# Tuning an antibody against an Asp23/Gls24 protein

The target is an Asp23/Gls24 family envelope stress response protein from unclassified Chloroflexota.

Target sequence: MSASLRDGIDELTVRRRVIAAIAAAAAAAVPGVDRVGRGGPRALAWLAGTPVSARVIEDRVHVRLWLIARQGEPLAELSARARTTIGRAMEQQLGLRLGDVTVLVDGVGG

Starting antibody Fv, with heavy (H:) and light (L:) chains each numbered sequentially: VH: EVQLVQSGRGLVRPGGSLRLSCAASGFTFNMKFMSWVRQGPGMGLEWVSTILPNGAEAYYVDSVKGRFTISRDNSKDTLFLHMTSLRAEDTAVYYCAKLVFRGGLDAYLESWGQGTLVTVSS VL: DIVMTQSPSTLSASVGDRVTITCRASQSIGNNLAWYQQKPGKAPKLLMYKASTLGTGVPSRFSGSGSGTEFTLTISSLQTDDFATYYCQKNHGLRFTFGPGTKVEIK

Backbone model:
């Protein structure tokens, strides 16, 4: 079967990938974020799954994102900044209305 | 006013290399997806490549994978297309373009550069 | 891949004529369709998106319709500025597919 049929069937997956990429880029740029990713040894990172997931429900985009904070950051404030920055990126870069944005801090790095 | 000003024309032999540039102004360049689209002589439009605003990921039409590299310098608001292993079929006018999204991840090429003619000929 | 086709490939018309151009997709694309206008020696210009929404600064004599697999672009009264080639386009996320174009020529 040709790649064209797989591409058409996977339209929802392509949309989710684009949203996830923009969310990751936005979060990585937030002051106080060390990186977008899961905590733990990097050799085991493949077991943790993707650090960003996205879906579209009832014309709204929903994002779940794991990040590693820099030391000394107030985590509640960092999470709020990340949520706001991700939301702004969705509206400015994609023109999407925002649903829930869940930011999960999975560790503290250097 | 949005402007995309491209480098001048290129003439190369098959197997050669060339780097195109596209200088942007009038918008926040590092917040925008950018693409290259080409048009062969007397031909229609063919999408070539798209790059994320931060440059971290890029996508290519199959015919140029492994030969072309899209990149951006967000400190100089400049988009690039580095082309290697050029073939006669790559002869085209190459346009850079700024993407915009209008609901539901429907993307459109809102602003276009003036085009750069690339001729690949013996 | 979704294949986009256009008809006619070339159309001759006079100023004042009503012109209709058709774009077909090999699979349903909902209303995810754009139209571009390109004059000789110039870059394409975004004319219409979401099948029927006019781009910024586009005259109201342009209109679009259709959904699914068949779409039309209509110019209600052709002007001298409208002699150009028209392309339809669908995107797959960050990839783009264009139709082959319809050239509108002076009769």
């Amino acid at each position: 079967m040709s790649a064209s049929l797989r591409d058409g069937i996977d339209e929802l997956t392509v949309r989710r990938r684009v949203i996830a990429a923009i969310a990751a880029a936005a979060a990585a740029a937030v002051p106080g974020v060390d990186r977008v990713g899961r905590g733990g040894p990097r050799a085991l990172a493949w077991l943790a799954g993707t650090p960003v997931s996205a879906r579209v429900i009832e014309d709204r985009v929903h994002v779940r994102l794991w990040l590693i904070a820099r030391q000394g950051e107030p985590l509640a404030e960092l999470s709020a900044r990340a949520r706001t920055t991700i939301g702004r990126a969705m509206e400015q870069q994609l023109g999407l209305r925002l649903g829930d944005v869940t930011v999960l801090v999975d560790g503290v790095g250097g | 006013e949005v402007q995309l000003v491209q480098s001048g024309r290129g003439l190369v032999r098959p197997g050669g290399s060339l780097r195109l540039s596209c200088a942007a102004s009038g918008f926040t360049f590092n917040m925008k997806f950018m693409s290259w689209v080409r048009q062969g002589p007397g031909m229609g439009l063919e999408w070539v490549s798209t790059i994320l605003p931060n440059g971290a990921e890029a996508y290519y039409v199959d015919s140029v994978k492994g030969r072309f590299t899209i990149s951006r310098d967000n400190s100089k608001d400049t988009l690039f297309l580095h082309m290697t292993s050029l073939r006669a079929e790559d002869t085209a006018v190459y346009y850079c373009a700024k993407l915009v999204f209008r609901g539901g991840l429907d993307a459109y090429l809102e602003s276009w550069g003036q085009g750069t003619l690339v001729t690949v000929s013996s | 891949d979704i294949v986009m086709t256009q008809s006619p490939s070339t159309l001759s018309a006079s100023v004042g004529d009503r012109v209709t151009i058709t774009c077909r997709a090999s699979q349903s694309i909902g209303n995810n369709l754009a139209w571009y206008q390109q004059k000789p020696g110039k870059a394409p210009k975004l004319l219409m998106y979401k099948a029927s929404t006019l781009g910024t600064g586009v005259p109201s004599r342009f209109s679009g319709s259709g959904s699914g697999t068949e779409f039309t672009l209509t110019i209600s009264s052709l002007q001298t500025d409208d002699f150009a080639t028209y392309y339809c386009q669908k995107n797959h996320g960050l990839r783009f597919t264009f139709g082959p174009g319809t050239k509108v020529e002076i009769k």

All structures and effects on binding here are computed, and none has been tested by experiment.

## The heavy chain's first and second loops

Consider H:F33K with H:P53K, a pair predicted to worsen binding. In the starting design, H:Phe33 in CDR-H1 rests against the target's Ile22 and Leu94, while H:Pro53 in CDR-H2 meets its Gln93. The variant has no reliable pose. Two charges probably suit this largely nonpolar patch poorly, though their effects cannot be separated.

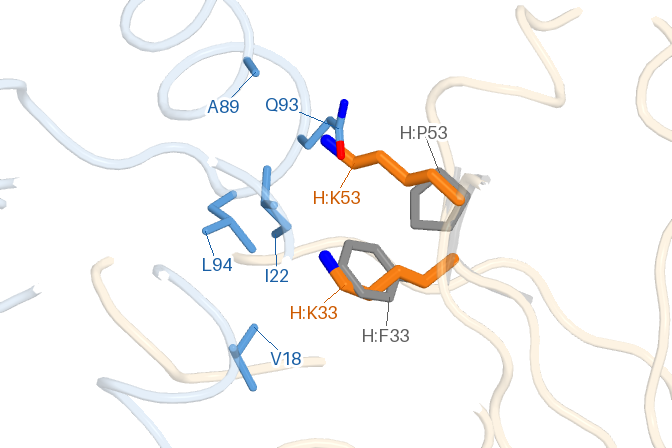
H:F33K and H:P53K on the earlier pose, with old side chains gray, new ones orange, and target residues including Ile22, Gln93 and Leu94 blue. Dashes in these pictures mark polar contacts in a single prediction; the discussion ignores those that don't recur across predictions.

What H:M31L does, basically, is reduce predicted binding. H:Met31 lies against the target's Gln93, and with leucine the antibody cannot be placed with confidence. The shorter, branched side chain may fit this pose less readily than flexible methionine.

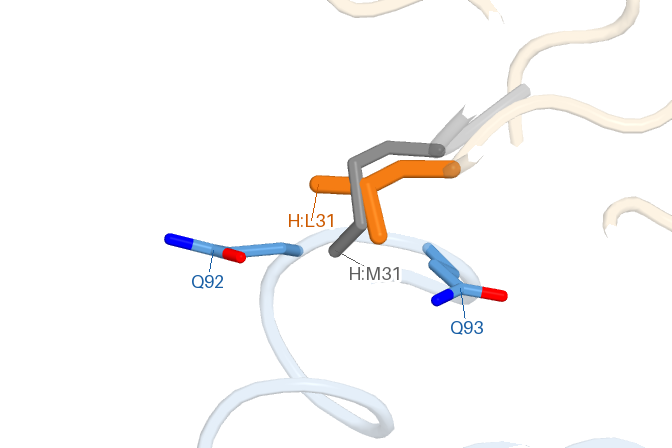
H:M31L on the earlier pose, beside target Gln92 and Gln93.

The binder with H:A56I is predicted to outbind the starting design and becomes the current lead. Neither alanine nor isoleucine keeps a steady target contact at this CDR-H2 position, so the effect seems indirect. The pose shifts: H:Met31 reaches the target's Ala25 and Ala26, H:Glu57 forms a salt bridge with its Arg17, and H:Phe33 leaves its Leu94.

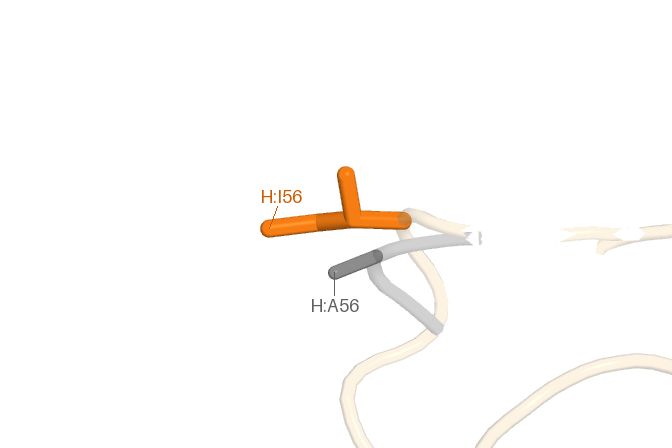
H:A56I, with the old binder laid onto the new pose and no target residue near enough to draw.

## CDR-H3 and its neighbors

Consider H:G103D, which is expected to worsen binding relative to the current lead. H:Gly103 in CDR-H3 only grazes the target's Leu94, and the aspartate variant yields no dependable pose. So faint a contact does little to explain the loss.

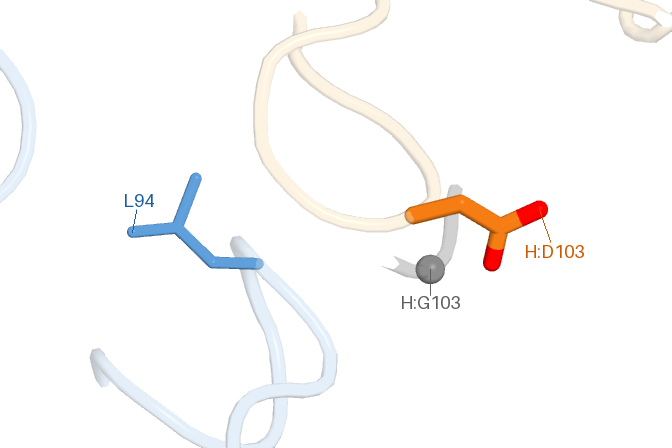
H:G103D beside target Leu94.

What H:P53Y does is weaken modeled binding. H:Pro53 now brushes the target's Ala21 and Ala25, whose small side chains let the antibody approach the helix closely. A tyrosine ring may be too bulky here, although the variant's pose is too uncertain to show it.

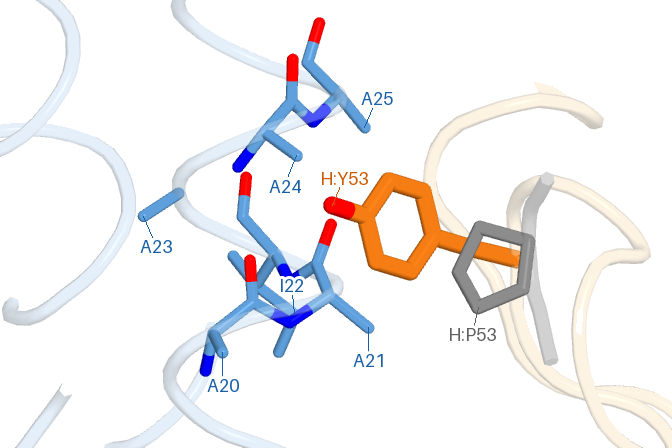
H:P53Y on the earlier pose, along target residues Ala20 through Ala25.

The binder with H:G103M and L:K90R underperforms the current lead in the predictions. H:Gly103 sits at the edge of the target's Leu94, while L:Lys90 in CDR-L3, originally paired with target Glu11, no longer has a steady partner. Both side chains grow, but without a trustworthy pose the cause stays open.

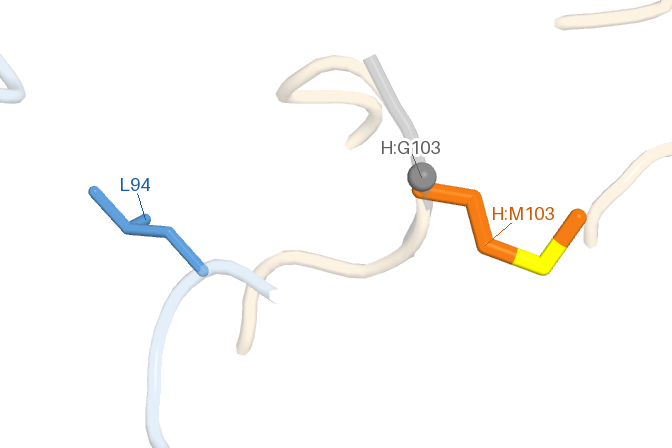
H:G103M beside target Leu94.

Consider H:F33S with H:L105N, which greatly worsens predicted binding. In the current lead, H:Phe33 covers the target's Val18 and Ile22, and H:Leu105 nestles among its Arg15, Ile19, Leu94 and Leu96. No convincing pose emerges for the variant. Small polar replacements plausibly give up buried hydrophobic surface at both sites.

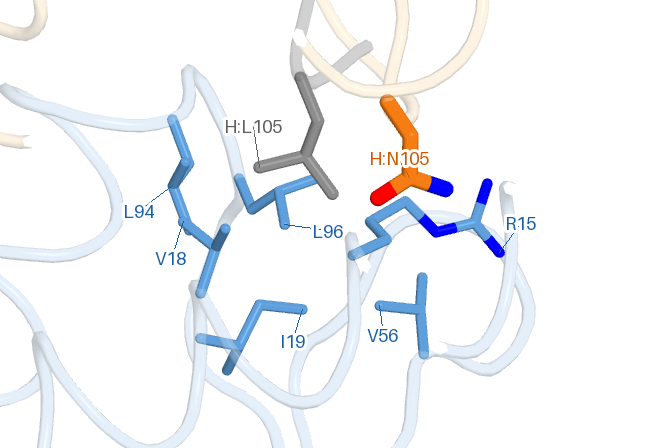
H:L105N among target residues including Arg15, Ile19, Leu94 and Leu96.

What H:F33W and H:E57D do together is sharply reduce computed binding. Tryptophan enlarges the ring that sits on the target's Val18 and Ile22, and aspartate shortens the acid that reaches its Arg17. Crowding or lost reach could matter, but the variant cannot be placed well enough to tell.

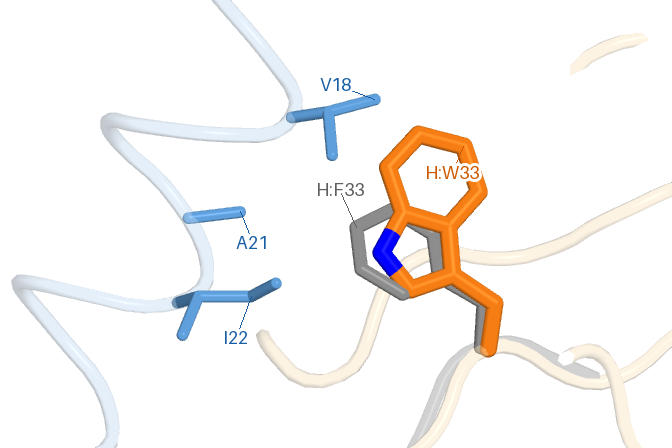
H:F33W on the earlier pose, facing target Val18, Ala21 and Ile22.

The binder with H:P53S roughly matches the current lead in predicted binding, so proline stays. Serine trades faint contacts with the target's Ala21 and Ala25 for one with its Ile22. As the pose shifts, H:Tyr59 gains target Val14 and L:Arg95 gains target Ala3, while H:Met31 loses target Ala25. Compared with tyrosine, this suggests that small size matters more than the proline ring itself.

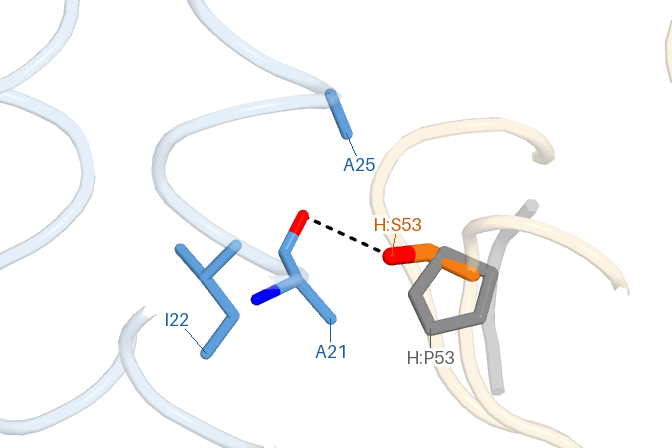
H:P53S near target Ala21, Ile22 and Ala25.

## Along the helix from Glu11 to Ala29

Consider H:G103D with L:G93L, which greatly improves predicted binding and becomes the current lead. L:Gly93 only skims the target's Val14, whereas leucine presses against both Val14 and Glu11. H:Asp103 forms a backbone-to-backbone hydrogen bond with target Gln93. The pose moves too, bringing H:Met31 onto target Ala28 and off Ala26, H:Phe33 onto target Ala21, and H:Leu52 onto target Arg17.

Since H:G103D alone is unfavorable, the gain probably comes from leucine filling space beside the helix, or from the two mutations cooperating.

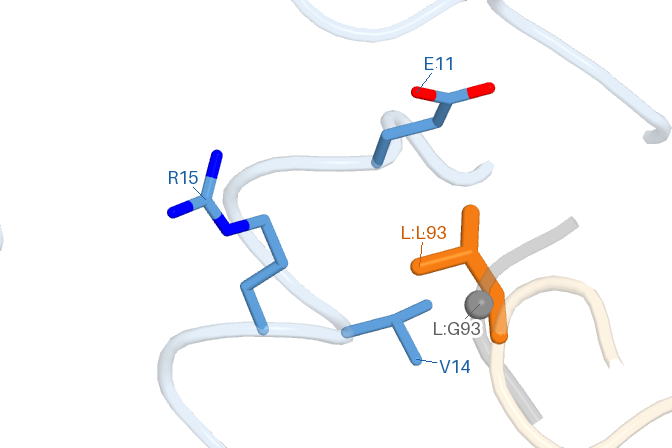
L:G93L beside target Glu11, Val14 and Arg15.

What H:M31L and L:L94V do, basically, is boost expected binding, and both join the current lead. H:Leu31 keeps methionine's contacts with the target's Ala25 and Ala28 but drops Ala29. L:Leu94 rests on target Val18, while the smaller valine only brushes Val14 and Val18. These lighter contacts do not explain the gain. H:M31L, unfavorable by itself earlier, now has different surroundings and a companion mutation, so neither change can claim the credit.

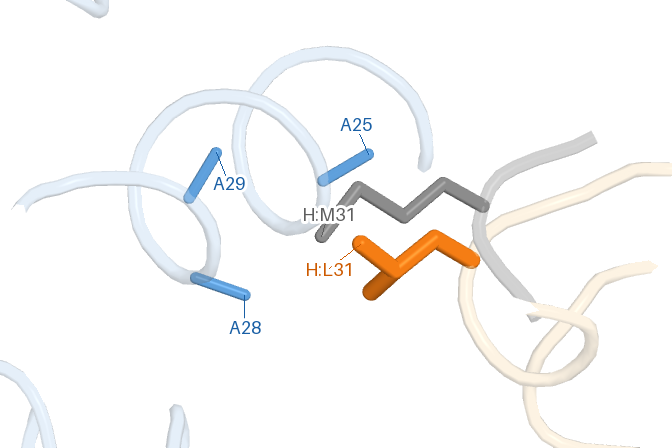
H:M31L beside target Ala25, Ala28 and Ala29.

The binder with H:P53L is predicted to underperform the current lead by a wide margin. Leucine keeps proline's contact with the target's Ala21 and adds Ile22, but across the interface L:His92 loses its hydrogen bond to target Glu11. As with tyrosine, extra bulk may disturb how the whole antibody sits.

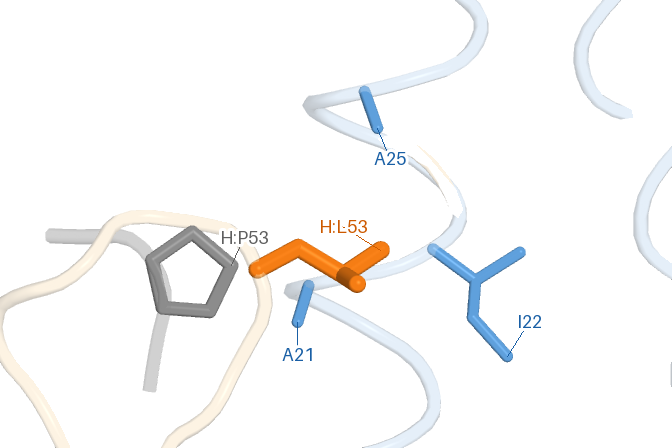
H:P53L near target Ala21, Ile22 and Ala25.

Consider H:F101L, which makes modeled binding much worse. H:Phe101 in CDR-H3 lies across the target's Val18 and Ile22 and makes a backbone hydrogen bond to its Gln93. The leucine variant has no reliable pose. Hydrophobicity alone appears insufficient here, perhaps because the broad, flat ring both covers the helix and braces the loop.

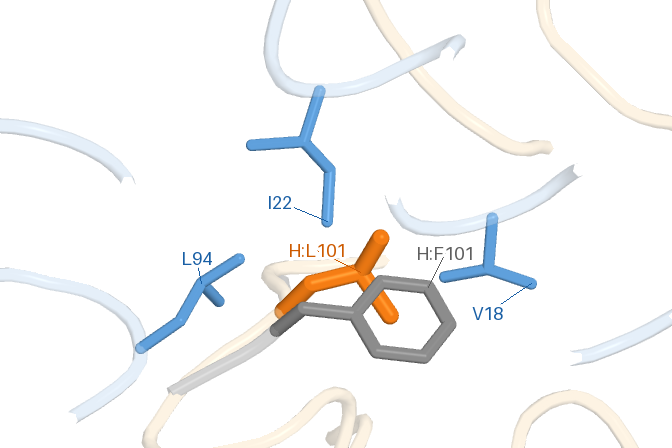
H:F101L on the earlier pose, near target Val18, Ile22 and Leu94.

## Around the target's Val14 and Arg17

What L:L93V does is lower predicted binding. Leucine touches the target's Val14 and Arg15, while valine keeps Val14 and exchanges Arg15 for Val18. Being shorter and branched nearer the backbone, valine may follow this surface less well.

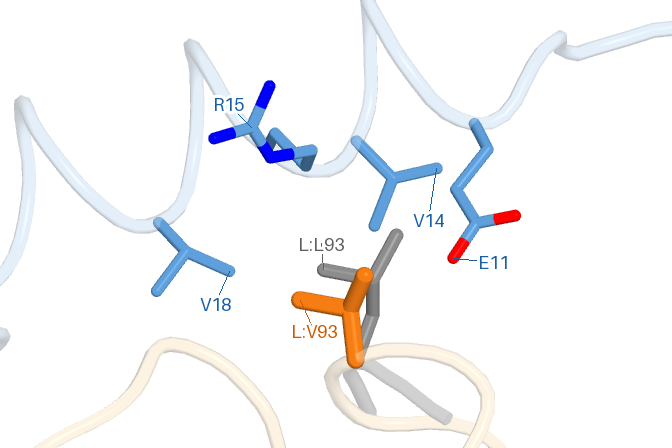
L:L93V among target Glu11, Val14, Arg15 and Val18.

The binder with H:L31I and H:Y59F is expected to fall far short of the current lead. H:Ile31 holds the target's Ala25 but loses Ala28. H:Phe59 still meets target Val14, but lacks tyrosine's hydroxyl and its hydrogen bond to target Arg17. Each seemingly mild mutation removes an interaction, and either or both could be responsible.

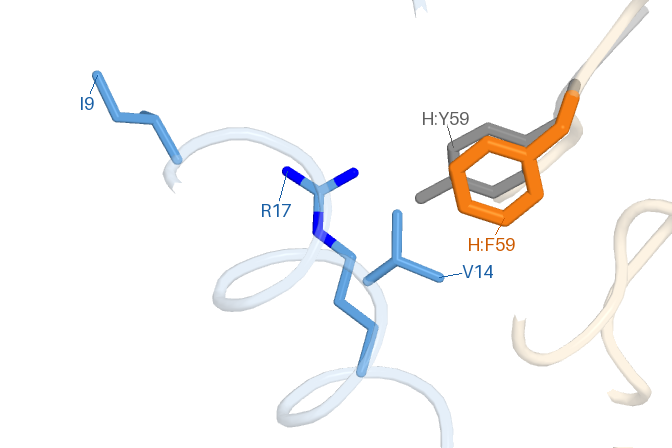
H:Y59F near target Ile9, Val14 and Arg17.

Consider H:E57A with L:L93I, which substantially worsens predicted binding. Isoleucine retains the target's Val14 and Arg15 and adds Val18. Alanine, however, gives up the salt bridge to target Arg17 and scarcely reaches that residue. The hydrogen bond from H:Tyr59 to Arg17 disappears too, as does the salt bridge from L:Arg95 to target Asp7. These polar losses are a plausible cause, though isoleucine shares valine's branching and may also contribute.

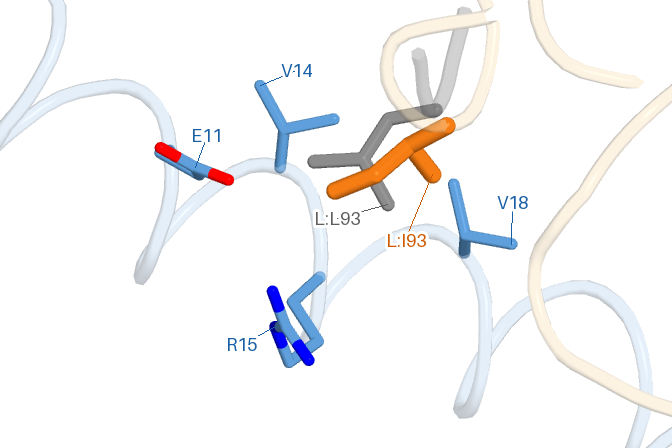
L:L93I among target Glu11, Val14, Arg15 and Val18.

What H:E57D and H:D103S do, basically, is leave predicted binding about as it was, and neither is kept. H:Asp57 preserves the packing and salt bridge with the target's Arg17, while H:Ser103 has only a glancing contact with target Gln93 in place of the backbone hydrogen bond. Either acid therefore seems workable at H:57. That casts suspicion on tryptophan in the earlier H:F33W and H:E57D pair, although the background differs.

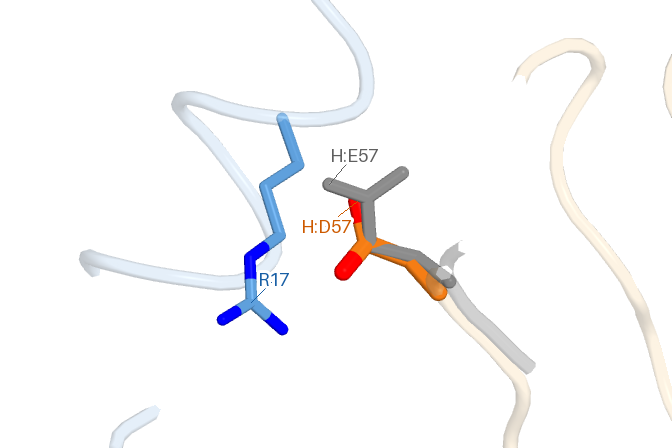
H:E57D beside target Arg17.

## The whole interface

The best design carries H:M31L, H:A56I, H:G103D, L:G93L and L:L94V. It is predicted to bind far better than the starting antibody, and its interface is modeled with confidence.

Final sequence: VH: EVQLVQSGRGLVRPGGSLRLSCAASGFTFNLKFMSWVRQGPGMGLEWVSTILPNGIEAYYVDSVKGRFTISRDNSKDTLFLHMTSLRAEDTAVYYCAKLVFRDGLDAYLESWGQGTLVTVSS VL: DIVMTQSPSTLSASVGDRVTITCRASQSIGNNLAWYQQKPGKAPKLLMYKASTLGTGVPSRFSGSGSGTEFTLTISSLQTDDFATYYCQKNHLVRFTFGPGTKVEIK

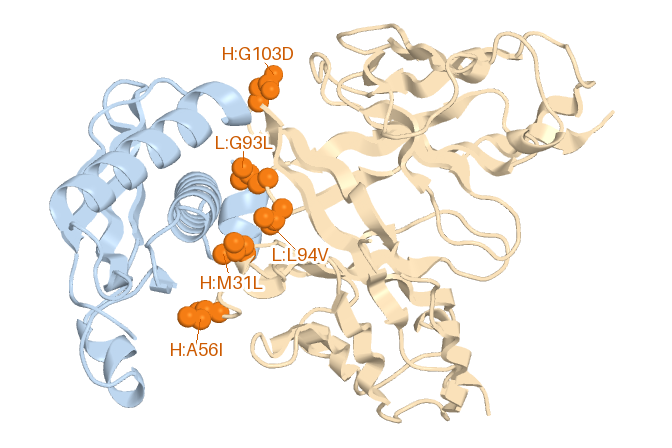
The final complex, with the target pale blue, the binder pale orange and side chains that differ from the start as orange spheres.

The predictions favor a binder that lays well-fitted hydrophobic side chains along the target's helix. Phenylalanines at H:33 and H:101 share its Val18 and Ile22. Leucines extend the coverage, with H:31 on target Ala25 and Ala28, L:93 on target Val14 and Arg15, and H:105 among target Arg15, Ile19 and Leu94. Isoleucine at H:56 helps without a steady contact of its own.

Around this core, the favored design offers the target's Arg17 an acid at H:57 and a tyrosine at H:59. L:His92 pairs with target Glu11, L:Arg95 and H:Lys65 with target Asp7, and the CDR-H3 backbone with target Gln93 and Leu94.

The predictions argue most directly against bulk at H:53, leucine at H:101 and valine at L:93. Paired mutations also suggest avoiding polar residues at H:33 and H:105, tryptophan at H:33, and changes that strip the target's Arg17 of its polar partners.